# Antibody recognition of a Pseudanabaena cinerea nucleotidyltransferase domain-containing protein

The target is a nucleotidyltransferase domain-containing protein from Pseudanabaena cinerea: MESKVLLQRIKEIVYEIEPTAQIFLYGSRARANARPDSDWDILILVDGVVNPSRRDRLRHQIYEIEWETGEVICSIIRSRQEWNTPRFQQTPFSKSIEKEAILL

The starting antibody Fv, numbered sequentially along each chain: VH: EVQLVESGPALVKPTQTLTLTCSFSGFSLSAPLTGVSWIRQPPGKALEWLALIETTPSRDYITYSSSLKTRLTISKDTSKSQVVLTMTNMDPVDTATYYCARADIDVEEMAIFIDLWGRGTLVTVSS VL: QPVLTQPPSASGTPGQRVTISCSGSSSNVFYNGASWYQQVPGTAPKLLIYGDSARPSGVPDRFSGSKSATSASLAISGLQSEDEADYYCAALADVFTGVWVFGGGTKLTVL

Folding the sequences together gives this model.
């Protein structure tokens, strides 16, 4: 599937459930060699508490896309408020997002 | 050939609402992660970003300038390949050339940018 | 809100290399890449550089871009008289707000 088509589909599905979400693509490009079947890595920031039920609803919709397309989509779902804390901002993951992610 | 053309009134009185239309050809609003942005430029001054709309069959994804968002509304006319901007409570300081432009993404470069601009339309706000 | 600061003017003579800087007020203003636009007076802006250093088709390779931590740069090598124009940088002002910002512009004079 064309990259932009897949990313737009992800954006639509996530936004249907979480209208205020921010969705970031970050990449296998921050890692060593990209693979032909490389994962799509996305970060989803939402307002409020992220409990397992809320996370599972988002991941289920993303799984439907994976099933339809054969693509592998790795999602991380976090509270926007928690993401902005100093604890999260000091992690290697947060620093990687700072350097390479794009907002969809 | 991709083209964007702005249309609307050349003269608006203070306090009136401005409505501008961006008519485009050579690309579709249904193209993935493609949007239309509005930017203005007061005479002899710098460019100022106003708004962006990315539209899909199911919904619109809209962002506004922080300082102007209470005065701006951006929307689509899906049947006409058009994007419409309204700006309320116009003031002489809003006199500017208004541009619409295409916004796009390059996944390989991990970049978002504005690539193609209309020629602009001058709107003068004067009593 | 992040601000992009450019020198108000720059100059050079034909054949020289000129660099125009764009400084961001926050450390992350260039997350989605810096873009550069050329505006010849009386015309619409034209995209020269996106993603910090990528050139769209049709832009000569004497235009180049680069980035460091909070700064982006446009370089024009082999300066020509037709390069006399205003140059603007642009970026997503804050990755979390999704708001775009332009620099104040640099007027380039070819002497």
């Amino acid at each position: 599937m064309e990259s932009k088509v897949l990313l737009q589909r992800i954006k639509e599905i996530v936004y249907e459930i979480e209208p205020t979400a921010q969705i970031f693509l970050y990449g296998s490009r921050a890692r060593a060699n990209a693979r032909p079947d490389s994962d799509w890595d996305i970060l989803i920031l939402v307002d409020g508490v992220v409990n397992p039920s809320r996370r599972d609803r988002l991941r289920h919709q993303i799984y439907e896309i994976e099933w339809e397309t054969g693509e592998v989509i790795c999602s991380i779902i976090r509270s926007r408020q928690e993401w902005n804390t100093p604890r999260f901002q000091q992690t290697p993951f947060s620093k990687s997002i700072e350097k390479e992610a794009i907002l969809l | 050939e991709v083209q964007l053309v702005e249309s609307g009134p050349a003269l608006v009185k203070p306090t009136q609402t401005l409505t501008l239309t961006c008519s485009f050809s050579g690309f579709s609003l249904s193209a993935p992660l493609t949007g239309v942005s509005w930017i203005r430029q007061p005479p002899g001054k710098a460019l100022e970003w106003l708004a962006l709309i990315e539209t899909t069959p199911s919904r619109d994804y809209i962002t506004y300038s922080s300082s102007l968002k209470t005065r701006l509304t951006i929307s689509k006319d899906t049947s006409k390949s058009q994007v419409v901007l309204t700006m309320t409570n116009m003031d002489p300081v809003d006199t500017a050339t208004y541009y619409c432009a295409r916004a796009d993404i390059d996944v390989e470069e991990m970049a978002i940018f504005i690539d193609l601009w209309g020629r602009g339309t001058l709107v003068t706000v004067s009593s | 809100q992040p601000v992009l600061t450019q020198p108000p003017s720059a100059s050079g003579t034909p054949g020289q290399r000129v660099t125009i800087s764009c400084s961001g007020s926050s450390s992350n203003v260039f997350y989605n890449g810096a873009s550069w636009y050329q505006q010849v007076p009386g015309t619409a802006p034209k995209l020269l550089i996106y993603g910090d250093s990528a050139r769209p088709s049709g832009v000569p390779d004497r235009f180049s871009g680069s980035k460091s931590a909070t700064s982006a740069s446009l370089a024009i090598s082999g300066l020509q008289s037709e390069d006399e124009a205003d140059y603007y940088c642009a970026a997503l002002a804050d990755v979390f707000t999704g708001v775009w910002v332009f620099g104040g512009g640099t007027k380039l004079t070819v002497l």

All structures and binding outcomes described here are computed, and none rests on an experimental measurement.

Design 1. The starting Fv serves as the template, the best design so far. With VH P32I in CDR-H1, predicted affinity decreases sharply. Pro32 rests against Lys4, Val5 and Gln8 on the target's N-terminal helix. The isoleucine variant yields no reliable model of the complex, so its contacts cannot be read. Proline restricts the backbone, and this template may depend on that restraint to position the loop.

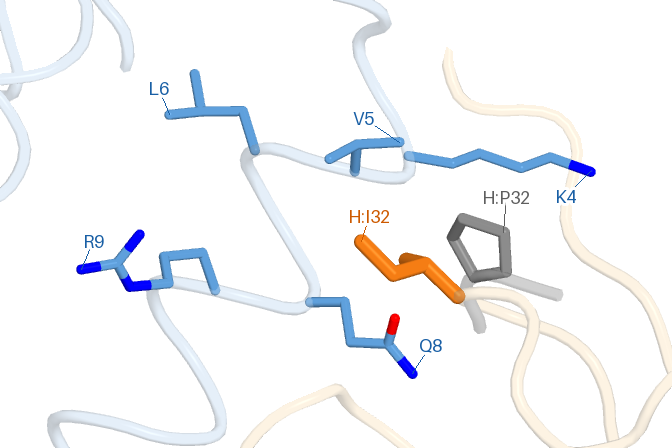
VH P32I overlaid on the earlier design's pose near target Lys4, Val5 and Gln8, with the old side chain gray, the new one orange and target residues blue. Each close-up shows one of several predicted models, with close polar atoms joined by dashes; only those that persist from model to model count as bonds in the text.

Design 2. The neighboring substitution, VH L33V, is predicted to be severely damaging. Leu33 lies against target Lys4, Leu7 and Gln8, and with valine the complex again cannot be modelled with confidence. Valine is shorter and branches closer to the backbone, so it may fail to reach this part of the helix. The template keeps leucine.

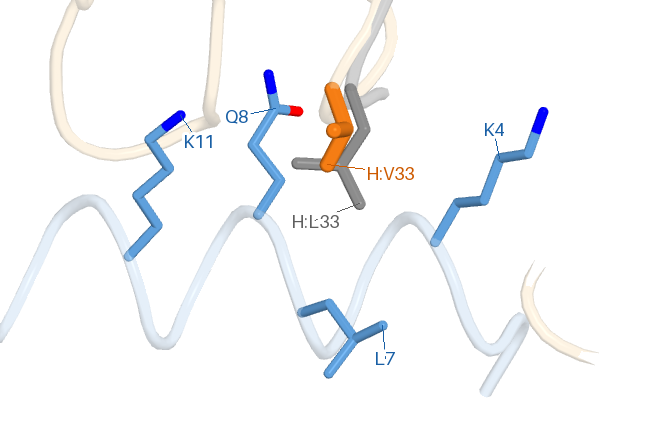
VH L33V overlaid on the earlier design's pose, with target Lys4, Leu7, Gln8 and Lys11.

Design 3. VH I112W, in CDR-H3, increases predicted affinity. Ile112 only grazes target Leu103, whereas tryptophan forms a hydrogen bond to that residue's backbone. The indole offers both greater reach and an NH donor, which plausibly suits the target's C-terminal loop. The gain comes despite the loss of a backbone hydrogen bond from VH Ile105 to target Lys4 and of packing between VL Asn32 and target Ile102. This design becomes the template.

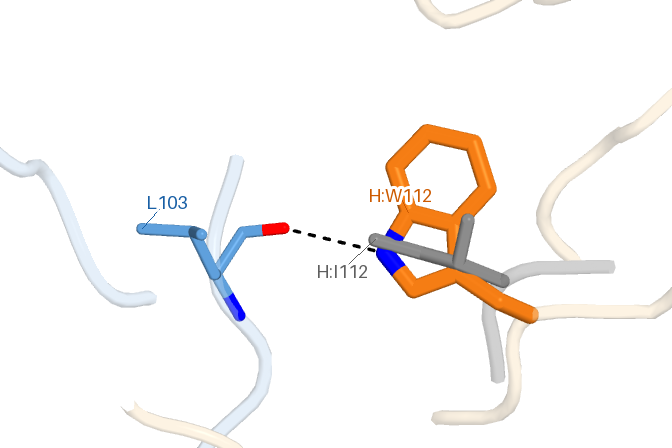
VH I112W beside target Leu103.

Design 4. Predicted affinity increases with VL Y31P in CDR-L1. Tyr31 packs against target Glu98 and Lys99, which the smaller proline hardly reaches. Its neighbor VL Asn32, however, gains a hydrogen bond to the backbone of target Ala101 and recovers its contact with Ile102, while VL Val95 now meets Ala101. Removing the bulky ring, or stiffening the loop, may let these residues settle more closely against the target. Pro31 is carried forward.

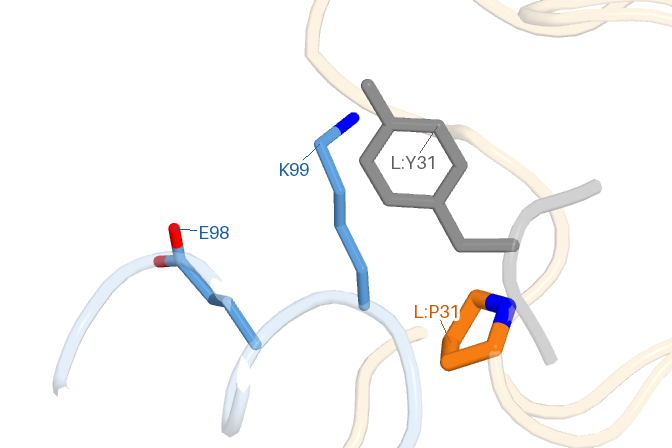
VL Y31P with target Glu98 and Lys99.

Design 5. VH M110E, in CDR-H3, brings a large decrease in predicted affinity. Met110 sits against the hydrophobic target residues Leu25 and Ile102. Glutamate loses that packing and makes only glancing contact with target Tyr26, Gly27, Arg29, Glu100 and Ile102, with no salt bridge to the arginine. The likely cost is that of exchanging a flexible nonpolar side chain for a charge without a partner. Methionine stays.

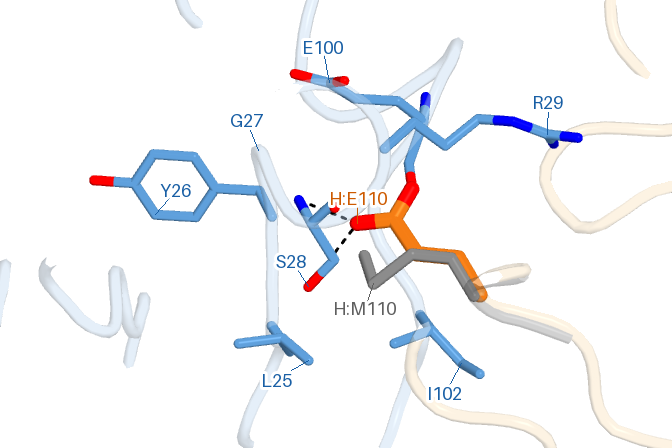
VH M110E among target Leu25, Tyr26, Gly27, Arg29, Glu100 and Ile102.

Design 6. Together, VH A31L in CDR-H1 and VH W112M in CDR-H3 are predicted to be strongly damaging. Alanine and leucine at VH 31 both just brush target Gln8. Trp112 in the template packs against target Ile102 and Leu104 and bonds to the Leu103 backbone, while methionine keeps only a marginal contact with Leu103. New hydrogen bonds from VH Ile105 to target Lys4 and from VL Asn28 to target Glu98 do not compensate. Loss of the indole is the likelier cause, although the pair does not separate the two effects. Neither substitution is kept.

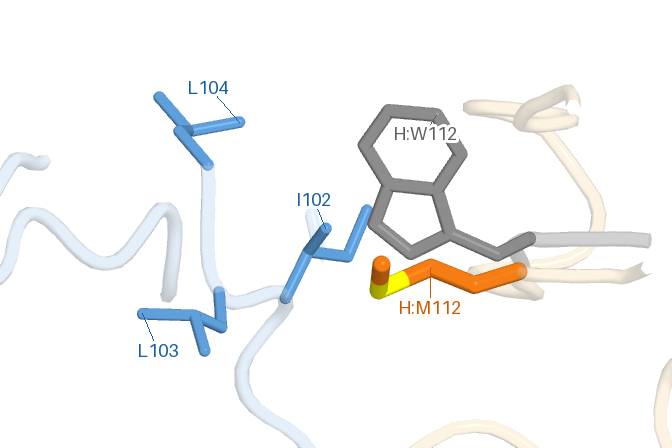
VH W112M with target Ile102, Leu103 and Leu104.

Design 7. Together, VH A31H in CDR-H1 and VL F96Y in CDR-L3 are predicted to be advantageous. His31 makes no persistent contact with the target. Tyr96 retains the phenylalanine's backbone hydrogen bond to target Gln22 and its packing on Phe24 and Glu98, exchanges contact with Leu45 for Trp83, and adds hydrogen bonds to Trp83 and Glu98. A hydroxyl appears well suited to a site where nonpolar surface borders polar groups. The contacts point to tyrosine, though its effect is not isolated, and both substitutions enter the template.

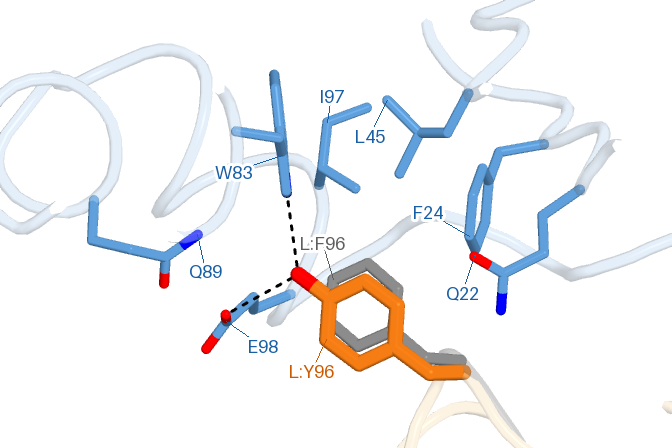
VL F96Y with target Gln22, Phe24, Leu45, Trp83 and Glu98.

Design 8. VL G98R, in CDR-L3, increases predicted affinity. Glycine scarcely contacts target Leu103, and arginine places a positive charge near target Lys11, an arrangement that would ordinarily be repulsive. Elsewhere, VH Pro32 gains a backbone hydrogen bond to target Lys4, and VL Val95 loses contact with target Phe24. These changes do not clearly explain the result. The design becomes the template.

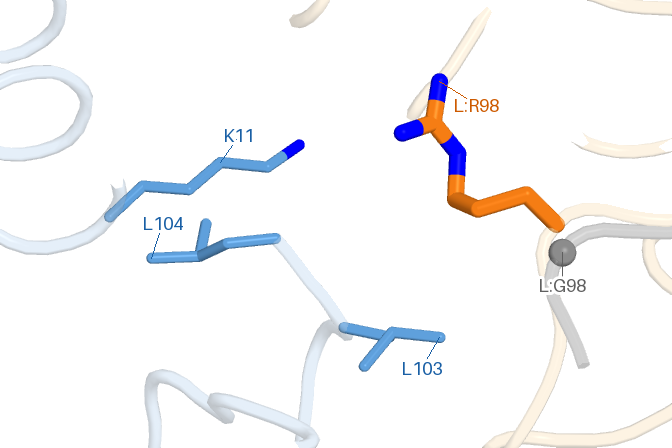
VL G98R near target Lys11, Leu103 and Leu104.

Design 9. VH Y61H, in CDR-H2, is predicted to be tolerated. Histidine lies against target Lys11 and Tyr15 just as tyrosine does, suggesting that a smaller aromatic ring is sufficient here. VH Thr55 gains a backbone hydrogen bond to target Gln8, while the bond from VH Pro32 to target Lys4 disappears. With no net advantage, the template keeps Tyr61.

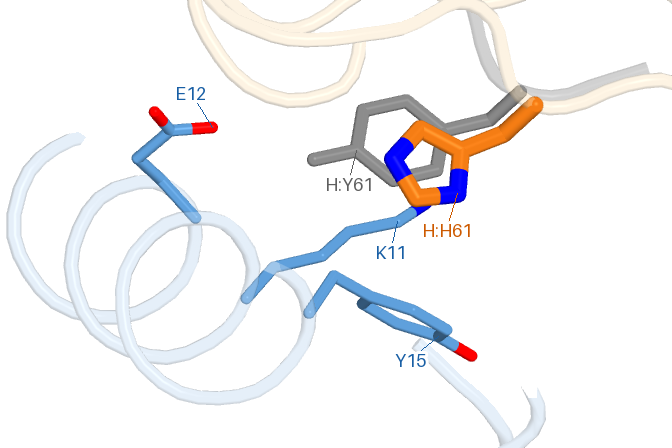
VH Y61H with target Lys11, Glu12 and Tyr15.

Design 10. Predicted affinity is essentially unchanged by VH H31S. Histidine has no stable target contact, and serine only skims target Gln8. The imidazole thus seems dispensable, which supports VL Tyr96 as the source of the gain in design 7. The template is unchanged.

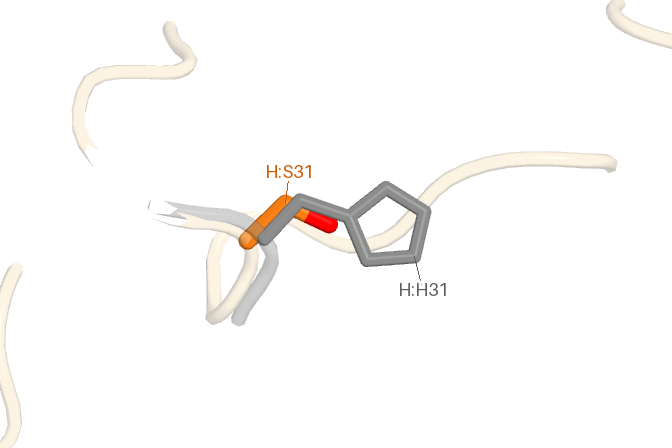
VH H31S, with no target residue close enough to be drawn.

Design 11. VH P32I, now made in the current template, is predicted to be tolerated. Proline packs against target Lys4, Val5 and Gln8 and makes a backbone hydrogen bond to Lys4. Isoleucine sits farther along the helix, against Lys11 and Glu12, with its backbone bonded to Gln8. The rest of CDR-H1 adjusts: VH His31 and Thr34 bond to target Glu12 and Lys4, respectively, and VH Leu33 reaches target Leu104. In exchange, VH Arg59, VH Tyr61 and VL Val95 lose packing on target Tyr15, Lys11 and Ala101, respectively. The contrast with design 1 suggests that the intervening substitutions allow the interface to absorb a rearranged loop. Proline is retained.

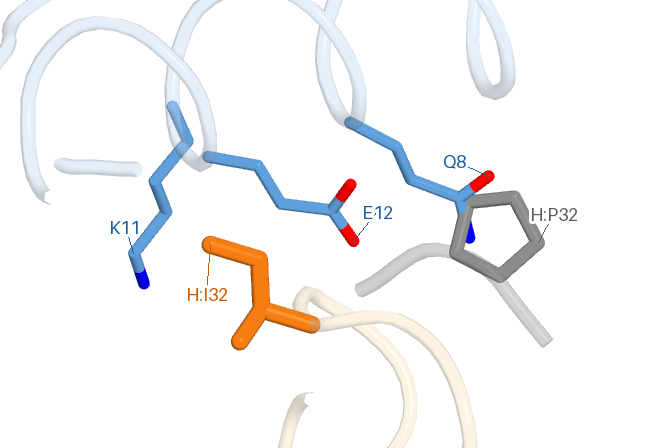
VH P32I with target Gln8, Lys11 and Glu12, the old binder overlaid on the new pose.

Design 12. VH Y61W leaves predicted affinity about level. Tryptophan preserves the tyrosine's contacts with target Lys11 and Tyr15 and extends to Glu12. Since three rings of different sizes perform alike, this position seems to be served by a flat face against the helix, with little reward for extra area. Tyr61 remains.

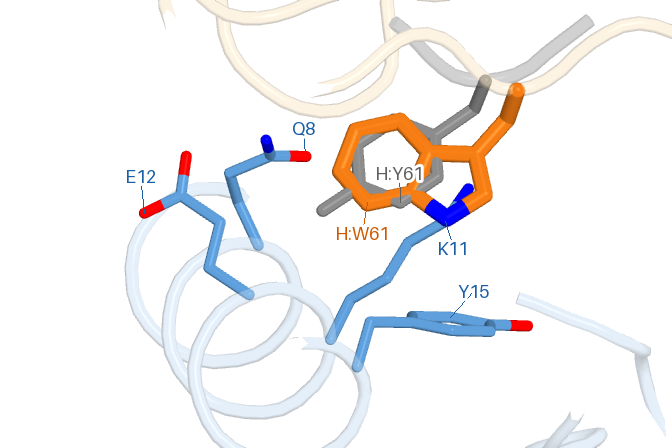
VH Y61W with target Gln8, Lys11, Glu12 and Tyr15.

Design 13. The conservative substitution VL R98K is predicted to be tolerated. Like arginine, lysine lies near the positive charge of target Lys11, but it also packs against Leu103 and Leu104 and bonds to the Leu104 backbone. VH Met110 gains contact with target Ala101, while VH Val107 leaves target Trp40 and VH Pro32 loses its hydrogen bond to target Lys4. The gains and losses may cancel, and the guanidinium group does not appear essential. The template keeps arginine.

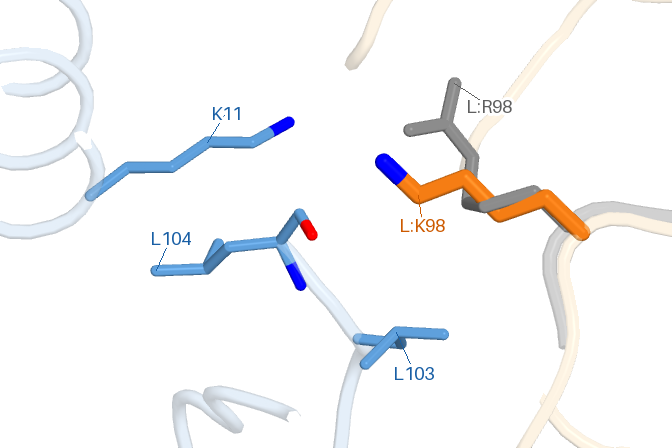
VL R98K near target Lys11, Leu103 and Leu104.

Design 14. With VH I105L in CDR-H3, predicted affinity holds steady. Isoleucine packs against target Lys4 and Ile102, whereas leucine touches these and Leu7 only lightly. VH Val107 shifts from target Leu7 and Trp40 toward Lys4, VH Arg59 reaches target Pro19, and the VH Pro32 hydrogen bond is lost. The interface apparently accommodates either isomer by redistributing its contacts. Ile105 stays.

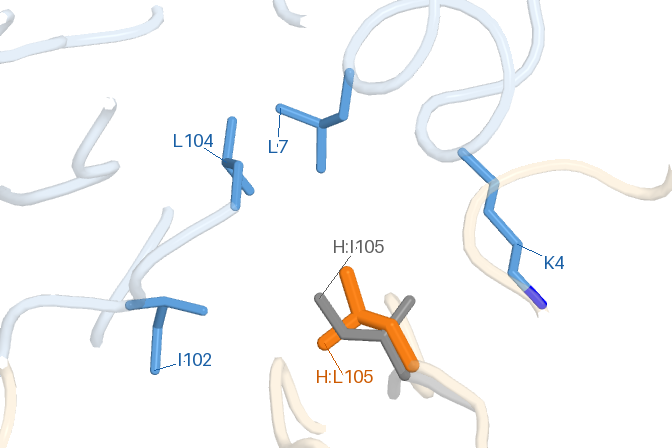
VH I105L with target Lys4, Leu7, Ile102 and Leu104.

Design 15. Predicted affinity decreases with VH T56K in CDR-H2. Threonine packs against target Glu12. Lysine might be expected to pair with that carboxylate, but it lies against Gln8 and forms no salt bridge. VH Arg59, Tyr61 and Ile105 lose their packing on target Tyr15, Lys11 and Ile102, respectively, and only VH Val107 gains a contact, with target Lys4. The long, charged side chain probably disturbs the fit along the helix. Threonine is retained.

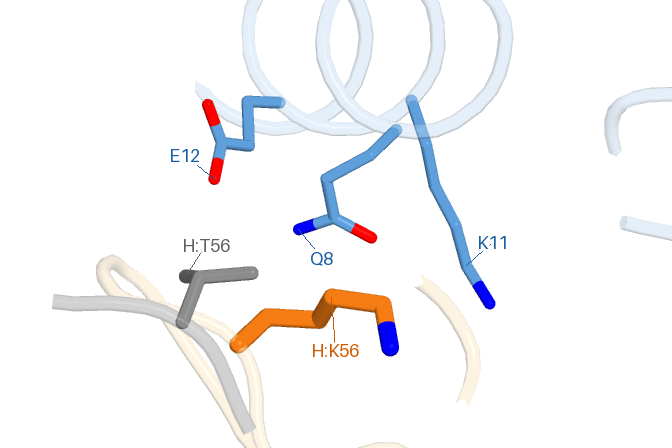
VH T56K with target Gln8, Lys11 and Glu12.

Design 16. VH H31L is predicted to be neutral. Leucine makes a fleeting contact with target Gln8 where histidine has no steady partner, and the VH Pro32 hydrogen bond to target Lys4 is lost without evident cost. Tolerance of leucine here, albeit in a later template, further implicates W112M in the outcome of design 6. His31 is kept.

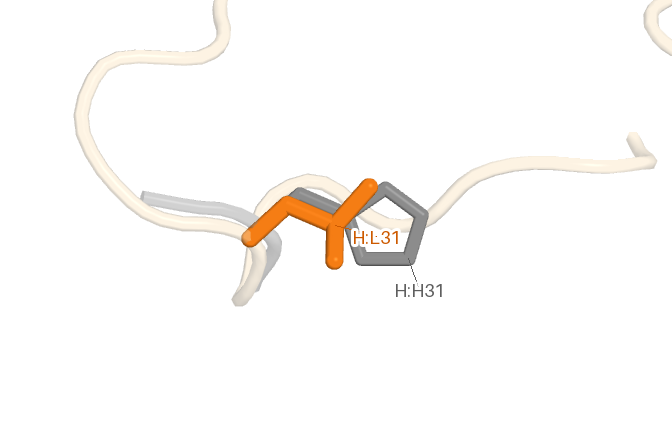
VH H31L, with no target residue close enough to be drawn.

Design 17. VH S30T, in CDR-H1, has no appreciable effect on predicted affinity. Neither serine nor threonine engages the target consistently, so the added methyl group presumably has nothing to pack against. The template stands.

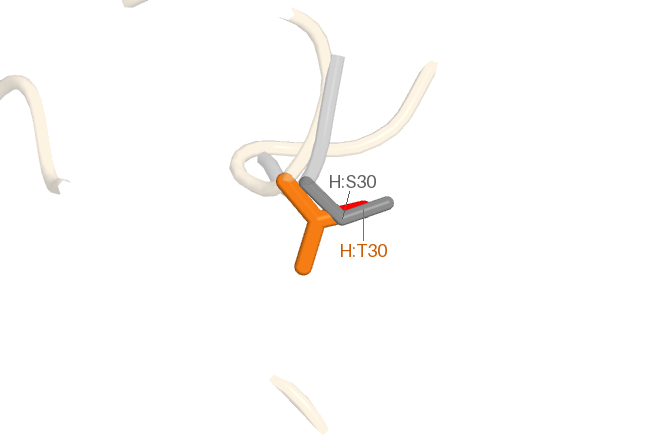
VH S30T, with no target residue near enough to be shown.

The best design overall is design 8, which carries VH A31H and I112W together with VL Y31P, F96Y and G98R. Its predicted affinity is far higher than that of the starting Fv, and its interface is modelled with confidence.

Its sequence is: VH: EVQLVESGPALVKPTQTLTLTCSFSGFSLSHPLTGVSWIRQPPGKALEWLALIETTPSRDYITYSSSLKTRLTISKDTSKSQVVLTMTNMDPVDTATYYCARADIDVEEMAWFIDLWGRGTLVTVSS VL: QPVLTQPPSASGTPGQRVTISCSGSSSNVFPNGASWYQQVPGTAPKLLIYGDSARPSGVPDRFSGSKSATSASLAISGLQSEDEADYYCAALADVYTRVWVFGGGTKLTVL

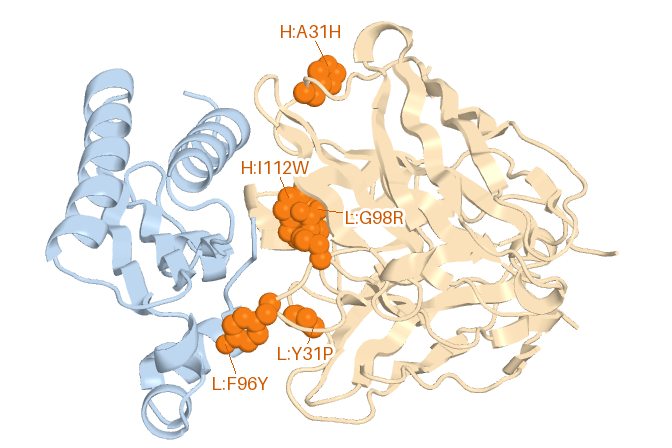
The whole final complex, with the target pale blue, the binder pale orange and the side chains that differ from the start as orange spheres.

The predictions favor a binder that holds both the target's N-terminal helix and its C-terminal segment. Along the helix, VH Asp104 and Glu54 form salt bridges with target Lys4 and Lys11, and VH Val107 packs against target Ser3, Leu7 and Trp40, although none of these three positions is varied. The preferred residues nearby are leucine at VH 33, compact threonine at VH 56 and an aromatic ring at VH 61. Proline is the safer choice at VH 32, where tolerance of isoleucine depends on the template.

Near the target's C-terminus, the models favor nonpolar methionine at VH 110, against target Leu25 and Ile102, and tryptophan at VH 112, which combines packing with a hydrogen bond to the Leu103 backbone. Tyrosine at VL 96 appears to serve similarly at target Phe24, Trp83 and Glu98. Proline is preferred to tyrosine at VL 31, and arginine or lysine suits VL 98 for reasons that remain unclear. VH 30, 31 and 105 accept the alternatives tried. The predictions argue against shortening VH Leu33, placing an acid at VH 110, giving up the indole at VH 112, or putting lysine at VH 56 merely because a target carboxylate is near.